# Residue replacements in a nanobody against a bacterial response regulatory domain

The target was a bacterial response regulatory domain-containing protein.

Target sequence: MDKAILCVDDEKSILDSLKGQLKRNLGHDFIIEQAEDAKEAMEVLEELMLEQDIQVVVIVSDWLMPDIKGDEFLTEVHARWPGIKKILLTGHANVDAVQRLTNNDSLYAMLQKPWQEDELINTIQSGL

Starting nanobody, numbered sequentially rather than by an antibody scheme: QVQLVESGGGLVQAGASLRLSCAASGSISDSFMVYMGWYRQAPGKQRELVAAIEVGDDYINYADSVKGRFTISRDRAKNMVYLQMNSLKPEDTAVYYCNFLRVRFPFTYESWGQGTQVTVSS

A model of the two together, with the target as the first chain:
Amino acid sequence: MDKAILCVDDEKSILDSLKGQLKRNLGHDFIIEQAEDAKEAMEVLEELMLEQDIQVVVIVSDWLMPDIKGDEFLTEVHARWPGIKKILLTGHANVDAVQRLTNNDSLYAMLQKPWQEDELINTIQSGL
Amino acid sequence: QVQLVESGGGLVQAGASLRLSCAASGSISDSFMVYMGWYRQAPGKQRELVAAIEVGDDYINYADSVKGRFTISRDRAKNMVYLQMNSLKPEDTAVYYCNFLRVRFPFTYESWGQGTQVTVSS
């Protein structure tokens, strides 16, 4: 079964950096996919996991923190695919959103922007 | 451990200003996801966020109900956090609590002050 890592960020430059780092380190073992928002991310998840029989094992995302309504995406992903490891890559966070996500126990890890490539890769690999 | 002591509450008329202070003692890290801030609780209501500041880089969150009227700030040297409250309204009447939160995912540490009463008369 093919496996994938999904990157979600509204900044194209961040997605390009993530994809490059992940392909360089993990591209032999994983398909690296991207999405620019929650709606696209859900469509990609459905296509990969339901239509193509590709297992998404990790989501690396930054978009959750600015908007409490963004929590609906993570809640739906957790309900449908609880085995996906969610890693947040964030620069700033609304304190209420951070508290809810921490109490929800839906996250695998949180990393700070800007990030170190080896820290990101090690964090992903520890969840596999 | 972090201990918090609030001061500066009182009774004021609508439209007035008030400044709250919170003195923090103990070890405060300038690391990622450490916050200080203010919450409030009116009688019969849930405690709600008013304003918070991330200690490491001074990133600030305000509740929508106070944006433009309240300003959070801090003095790093004195370990103080302030809440400047302008254009006060009767609905701002509450006990105001200073809060410290440190997130070391998956663990959190949280500390609260005893609270200071703010009453805004019409």
């Amino acid at each position: 079964m093919d496996k994938a890592i999904l990157c979600v960020d509204d900044e194209k430059s961040i997605l390009d950096s993530l994809k490059g780092q992940l392909k360089r380190n993990l591209g032999h073992d994983f398909i690296i996919e991207q999405a620019e928002d929650a709606k696209e991310a859900m469509e990609v998840l459905e296509e990969l996991m339901l239509e193509q029989d590709i297992q998404v094992v990790v989501i690396v995302s930054d978009w959750l923190m600015p908007d409490i309504k963004g929590d609906e995406f993570l809640t739906e992903v957790h309900a449908r695919w609880p085995g996906i490891k969610k890693i947040l890559l964030t620069g700033h966070a609304n304190v209420d959103a951070v508290q809810r996500l921490t109490n929800n126990d839906s996250l695998y890890a949180m990393l700070q922007k800007p990030w170190q490539e080896d820290e990101l890769i090690n964090t992903i690999q520890s969840g596999l | 451990q972090v201990q918090l002591v609030e001061s500066g509450g009182g009774l004021v008329q609508a439209g007035a200003s008030l400044r709250l202070s919170c003195a923090a003692s103990g070890s405060i890290s300038d690391s990622f996801m450490v916050y200080m801030g203010w919450y409030r609780q009116a009688p019969g209501k849930q405690r709600e966020l008013v304003a918070a500041i991330e200690v490491g880089d001074d990133y600030i969150n305000y509740a929508d109900s106070v944006k433009g009227r309240f300003t959070i700030s801090r003095d790093r040297a004195k370990n103080m956090v302030y809440l400047q409250m302008n254009s006060l309204k009767p609905e701002d009447t509450a006990v105001y609590y200073c809060n410290f939160l440190r997130v070391r995912f998956p663990f959190t540490y949280e500390s609260w002050g005893q609270g200071t009463q703010v009453t805004v008369s019409s």

All structures and binding outcomes described here were computational predictions, and none came from an assay.

## 1. F32Y, Y59L and F105E

The F32Y, Y59L and F105E mutant was predicted to bind less tightly than its parent, the starting nanobody. In the parent, F32 of CDR1 lay against target T90 and Q112, Y59 of CDR2 against target H92, and F105 of CDR3 across target L107, Y108, A109 and M110. The mutant could not be placed reliably. A charged glutamate plausibly suited that last, largely nonpolar stretch poorly, but its effect was not isolated.

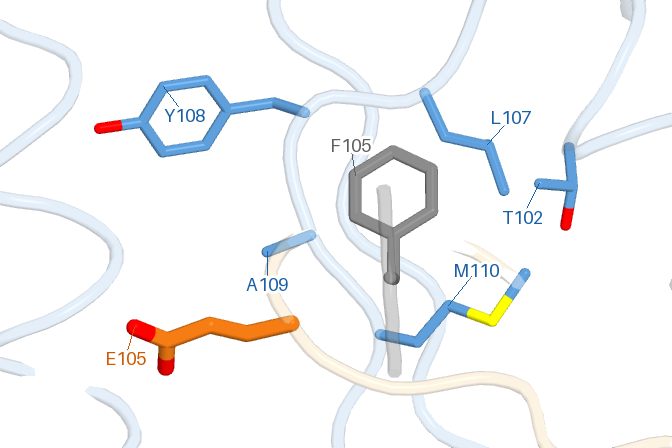
Binder F105E overlaid on the parent's pose near target T102 and L107 to M110, with the old side chain gray, the new one orange and target residues blue. These views use one predicted model apiece and draw its polar contacts as dashes; the text goes by what most predictions agree on, which may be fewer bonds.

## 2. Y59G

Relative to the parent, Y59G lowered the predicted affinity. Glycine removed the ring that had rested on target loop residue H92, and no dependable binding arrangement emerged. Lost packing or a more flexible CDR2 backbone could have been responsible.

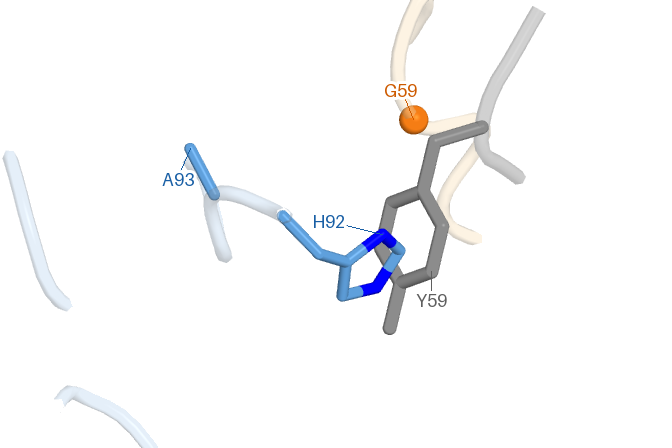
Binder Y59G beside target H92 and A93.

## 3. Y35V

According to the model, Y35V probably lowered affinity. In CDR1, Y35 had hydrogen-bonded to the backbone of target A93 and packed against target V95. The mutant's placement was uncertain, but valine, short and lacking a hydroxyl, presumably could not span the same gap.

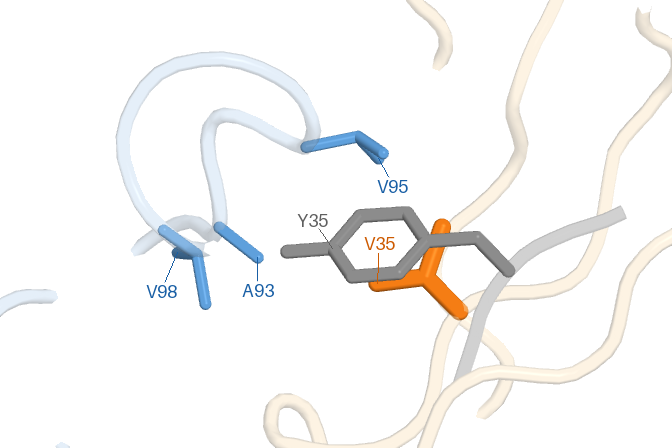
Binder Y35V beside target A93, V95 and V98.

## 4. N61I

N61I weakened the computed affinity. This CDR2 asparagine had touched target N94 and hydrogen-bonded to the backbone of target V95, where a loop met a helix. The mutant gave no trustworthy complex, suggesting that a branched hydrocarbon suited this polar spot poorly.

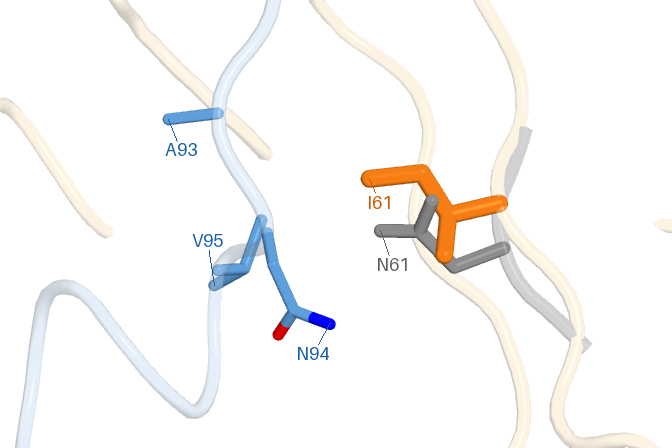
Binder N61I beside target A93, N94 and V95.

## 5. N61E

N61E was predicted to be neutral for binding, and the parent was retained. Glutamate preserved both the contact with target N94 and the bond to the V95 backbone, which may explain why it was tolerated where isoleucine was not. Elsewhere, binder E54 gained a hydrogen bond to target H92, while binder L49 and A52 lost their packing against target V95.

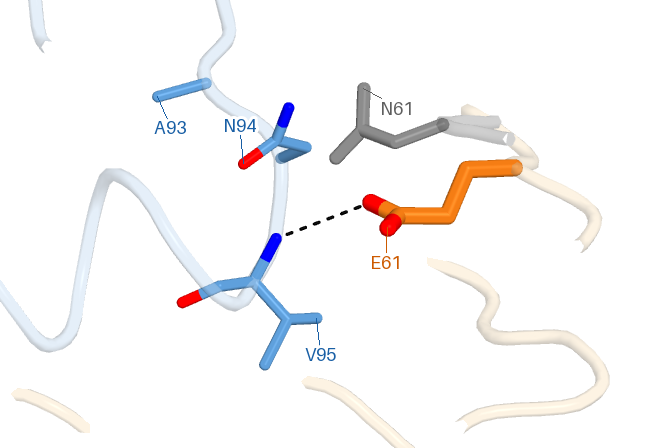
Binder N61E beside target A93, N94 and V95.

## 6. D57R, N61R and E110Y

Here D57R, N61R and E110Y together lowered predicted binding. Each original residue had made a hydrogen bond: D57 of CDR2 to target H92, N61 to the target V95 backbone, and E110 of CDR3 to target Q99. The replacements added bulk and made the binder more positive, but without a reliable structure the loss could not be traced to any one of them.

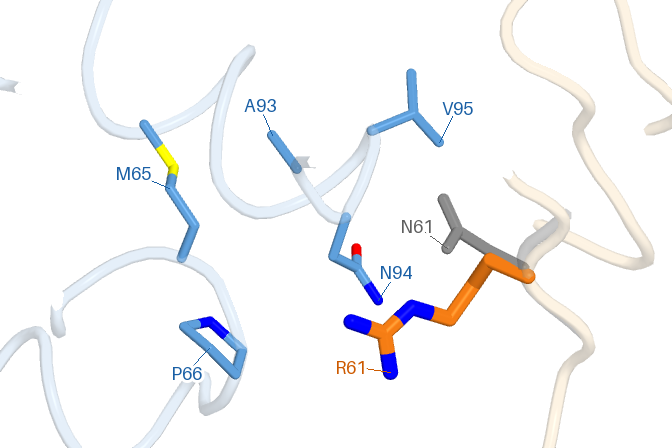
Binder N61R overlaid on the parent's pose near target M65, P66 and A93 to V95.

## 7. F32D, Y35A and F105L

The F32D, Y35A and F105L mutant was expected to bind less tightly than the parent. It removed aromatic rings from beside target T90 and Q112, A93 and V95, and L107 to M110, respectively, and the model found no convincing pose. Reduced packing was a likely cause, although the individual contributions remained unknown.

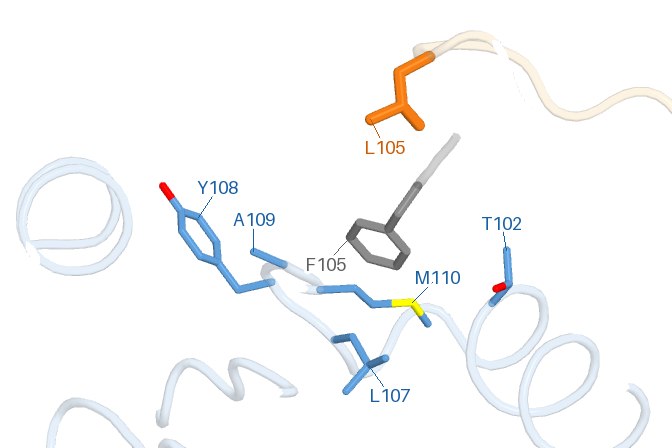
Binder F105L overlaid on the parent's pose near target T102 and L107 to M110.

## 8. D57S

With D57S, predicted affinity rose, and this mutant became the parent. Aspartate had hydrogen-bonded to target H92, whereas serine only grazed it. However, binder E54 now bonded to H92, and binder Y59 gained packing against target A93 and a hydrogen bond to target N94. A smaller, uncharged residue may have let its CDR2 neighbours settle against this target loop.

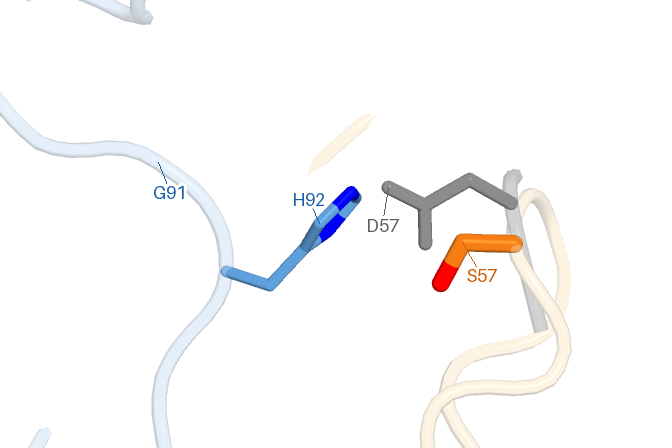
Binder D57S beside target G91 and H92.

## 9. F32Y, Y35F and F105L

The model indicated that F32Y, Y35F and F105L together probably lowered affinity greatly. They added a hydroxyl where binder F32 had met target T90, G91 and Q112, removed the hydroxyl that had bonded to target A93, and shrank the side chain covering target L107 to M110. No credible complex was available to show which change mattered.

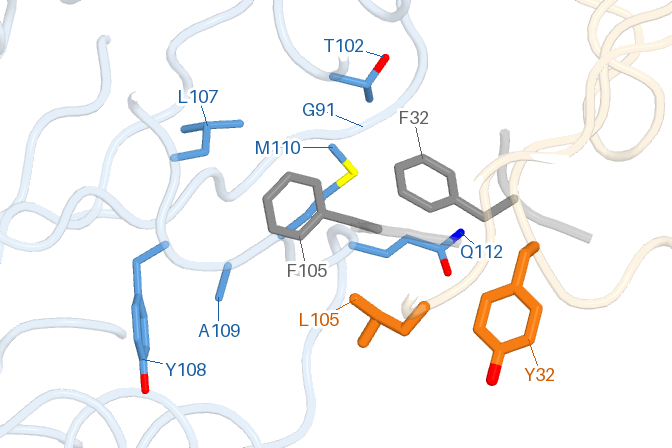
Binder F105L and F32Y overlaid on the parent's pose near target G91, T102, L107 to M110 and Q112.

## 10. Y35F, E54M and F105L

Combining Y35F, E54M and F105L improved the computed affinity, and all three joined D57S in the new parent. Binder F35 gave up the tyrosine's hydrogen bond but packed against target A93, N94, V95 and V98. In CDR2, E54 had engaged target H92, whereas the flexible, nonpolar methionine lay along target T90 to A93 and Q112. Binder L105 kept the phenylalanine's partners and added target T102.

Elsewhere, binder S31 gained contacts with target Q112, W115 and Q116. Binder F32 stopped packing against target Q112, and binder Y39 and Y59 lost hydrogen bonds to target Q99 and N94, respectively. Mutant 9 had shared Y35F and F105L, so the contrast implied that F32Y was harmful, E54M helpful, or both.

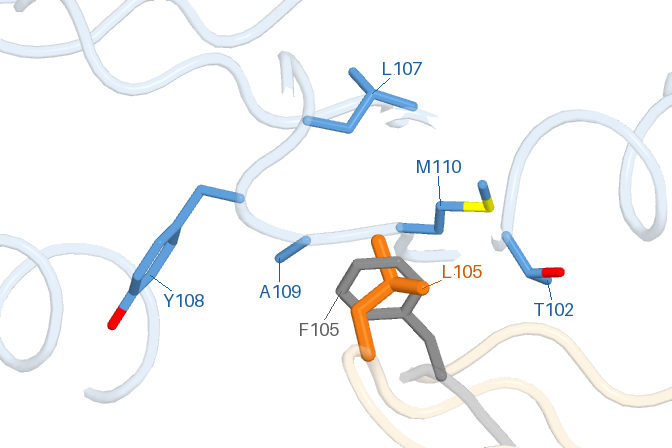
Binder F105L beside target T102 and L107 to M110.

## 11. L101F

L101F was unfavorable for predicted binding. This CDR3 leucine had rested on target helix residue Q99, and phenylalanine also reached target V95. Binder V103 and E110 gained contacts with target M110 and Q99, respectively, but binder S31 lost its hold on target Q112, W115 and Q116. In this parent, the local gains apparently did not repay the loss in CDR1.

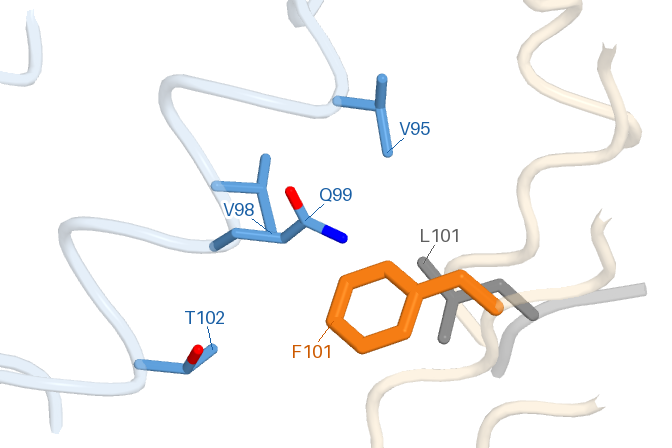
Binder L101F beside target V95, V98, Q99 and T102.

## 12. S57G

Here S57G lowered modelled binding. In the current parent, S57 touched target G91 and hydrogen-bonded to its backbone, whereas glycine merely brushed target Q112 and K113. Binder V103 reached target M110, but binder S31 again lost contacts with target Q112, W115 and Q116. Position 57 therefore seemed to favor a small side chain that could still form a hydrogen bond.

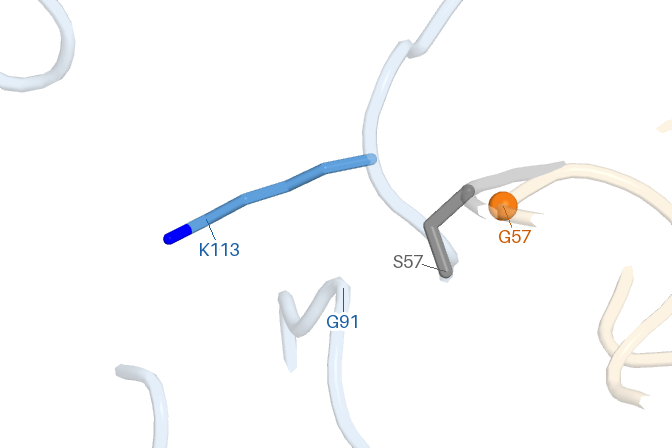
Binder S57G beside target G91 and K113.

## 13. S31W

The S31W mutant was predicted to bind far less tightly than the parent. In CDR1, S31 had paired backbone to backbone with target Q112, lain against target W115, and hydrogen-bonded to target E119 and the Q116 backbone. The mutant had no well-defined pose. Tryptophan was probably too large for so close an approach, and it lacked the serine hydroxyl.

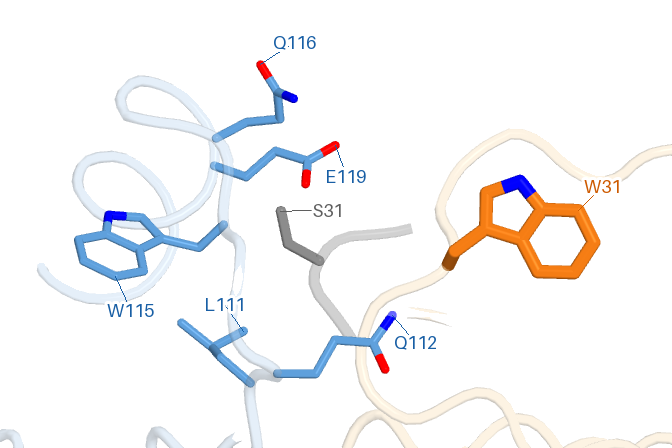
Binder S31W overlaid on the parent's pose near target L111, Q112, W115, Q116 and E119.

## 14. L105S

With L105S, predicted affinity fell sharply relative to the parent. Leucine had covered target T102 and L107 to M110, and the serine mutant could not be positioned with confidence. Phenylalanine and leucine had both packed here, so the patch appeared to need a sizeable hydrophobic partner.

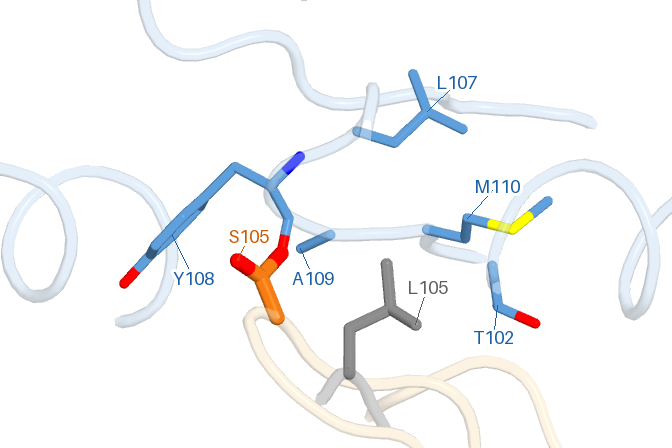
Binder L105S beside target T102 and L107 to M110.

## 15. A52V, Y59V and N61Q

In the model, the CDR2 replacements A52V, Y59V and N61Q probably lowered affinity. Despite its size, V52 only skimmed target V95, against which alanine had packed. Binder V59 kept target A93 but lost H92, while binder Q61 kept target N94 and regained the V95 backbone bond that this parent lacked.

Binder V103 gained target M110, but binder S31 loosened from target W115 and E119, and binder F35 from target N94. Losing the Y59 ring may have contributed, as in mutant 2.

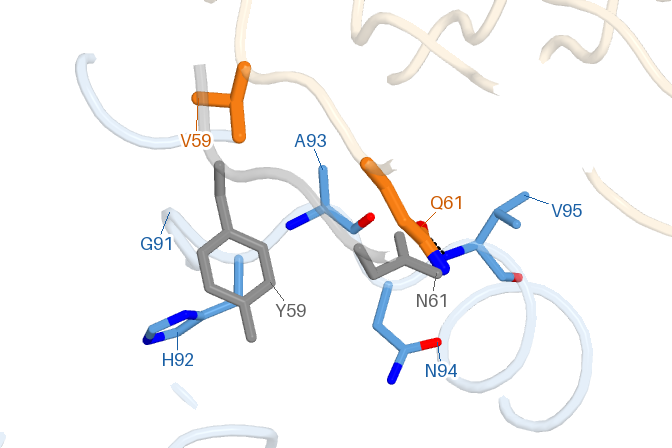
Binder Y59V and N61Q beside target G91 to V95.

## 16. V34S

V34S greatly improved the computed affinity and was carried into a new parent. This CDR1 valine had scarcely reached target Q112, whereas serine hydrogen-bonded to it through the binder's backbone. Binder V103 also exchanged packing against target V98 for M110. Because the new bond did not use the hydroxyl, the benefit may have come from a better-placed backbone, although the contacts did not fully explain its size.

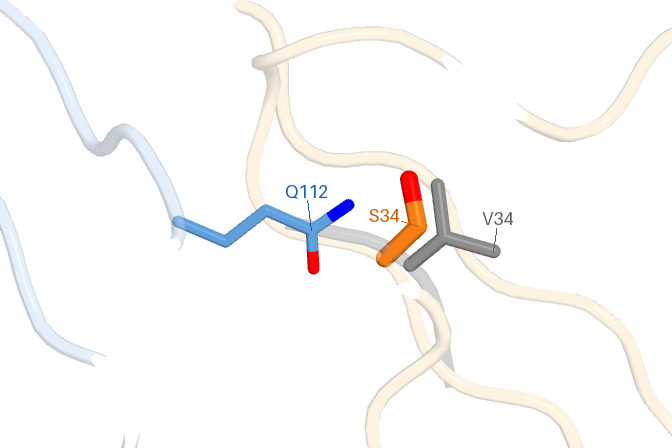
Binder V34S beside target Q112.

## 17. L101Y

L101Y was neutral for predicted binding and was not kept. Like phenylalanine, tyrosine added target V95 to the existing Q99 contact, but this time binder S31 held its contacts. Binder S34 gained a further hydrogen bond to target Q112, perhaps offset by binder D30 approaching the like-charged target E119. The parents differed, so the milder outcome could not be credited to tyrosine's hydroxyl.

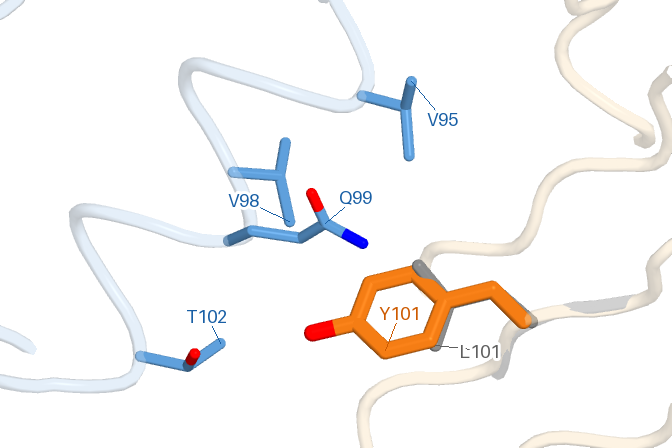
Binder L101Y beside target V95, V98, Q99 and T102.

## The resulting design and the target's preferences

The best design was mutant 16, which carried V34S, Y35F, E54M, D57S and F105L. It was predicted to bind far better than the starting nanobody, with a confidently modelled interface.

Final sequence: QVQLVESGGGLVQAGASLRLSCAASGSISDSFMSFMGWYRQAPGKQRELVAAIMVGSDYINYADSVKGRFTISRDRAKNMVYLQMNSLKPEDTAVYYCNFLRVRLPFTYESWGQGTQVTVSS

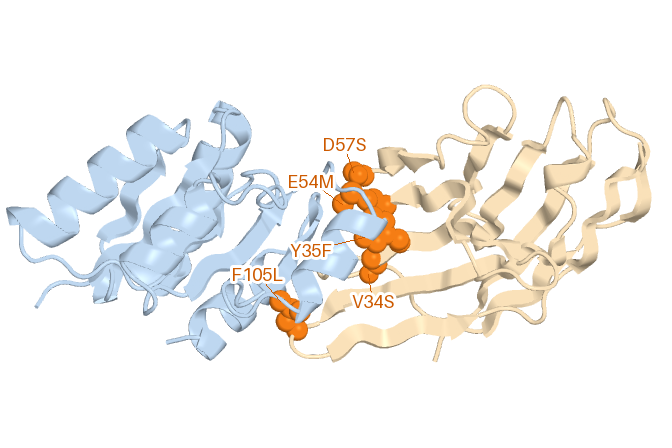
The final complex, with the target pale blue, the binder pale orange and side chains that differ from the start as orange spheres.

The predictions favored small polar residues where the binder's backbone approached the target: serine at 31 beside target Q112, W115, Q116 and E119, at 34 beside target Q112, and at 57 beside target G91 and K113. At binder position 61, asparagine and glutamate served about equally.

Elsewhere they favored hydrophobic or aromatic packing. Binder L105 covered target L107 to M110, binder M33 and V103 met target M110, and binder F35, M54 and Y59 lined the target loop and helix from G91 to V98. The gain from F35, M54 and L105 was seen only in combination.

The predictions argued against bulk at binder position 31, glycine at 57 or 59, valine at 35, isoleucine at 61 and a small polar residue at 105. An aromatic ring at 101 offered no advantage over leucine, and phenylalanine remained the safer choice at 32, although its replacements were never tested alone.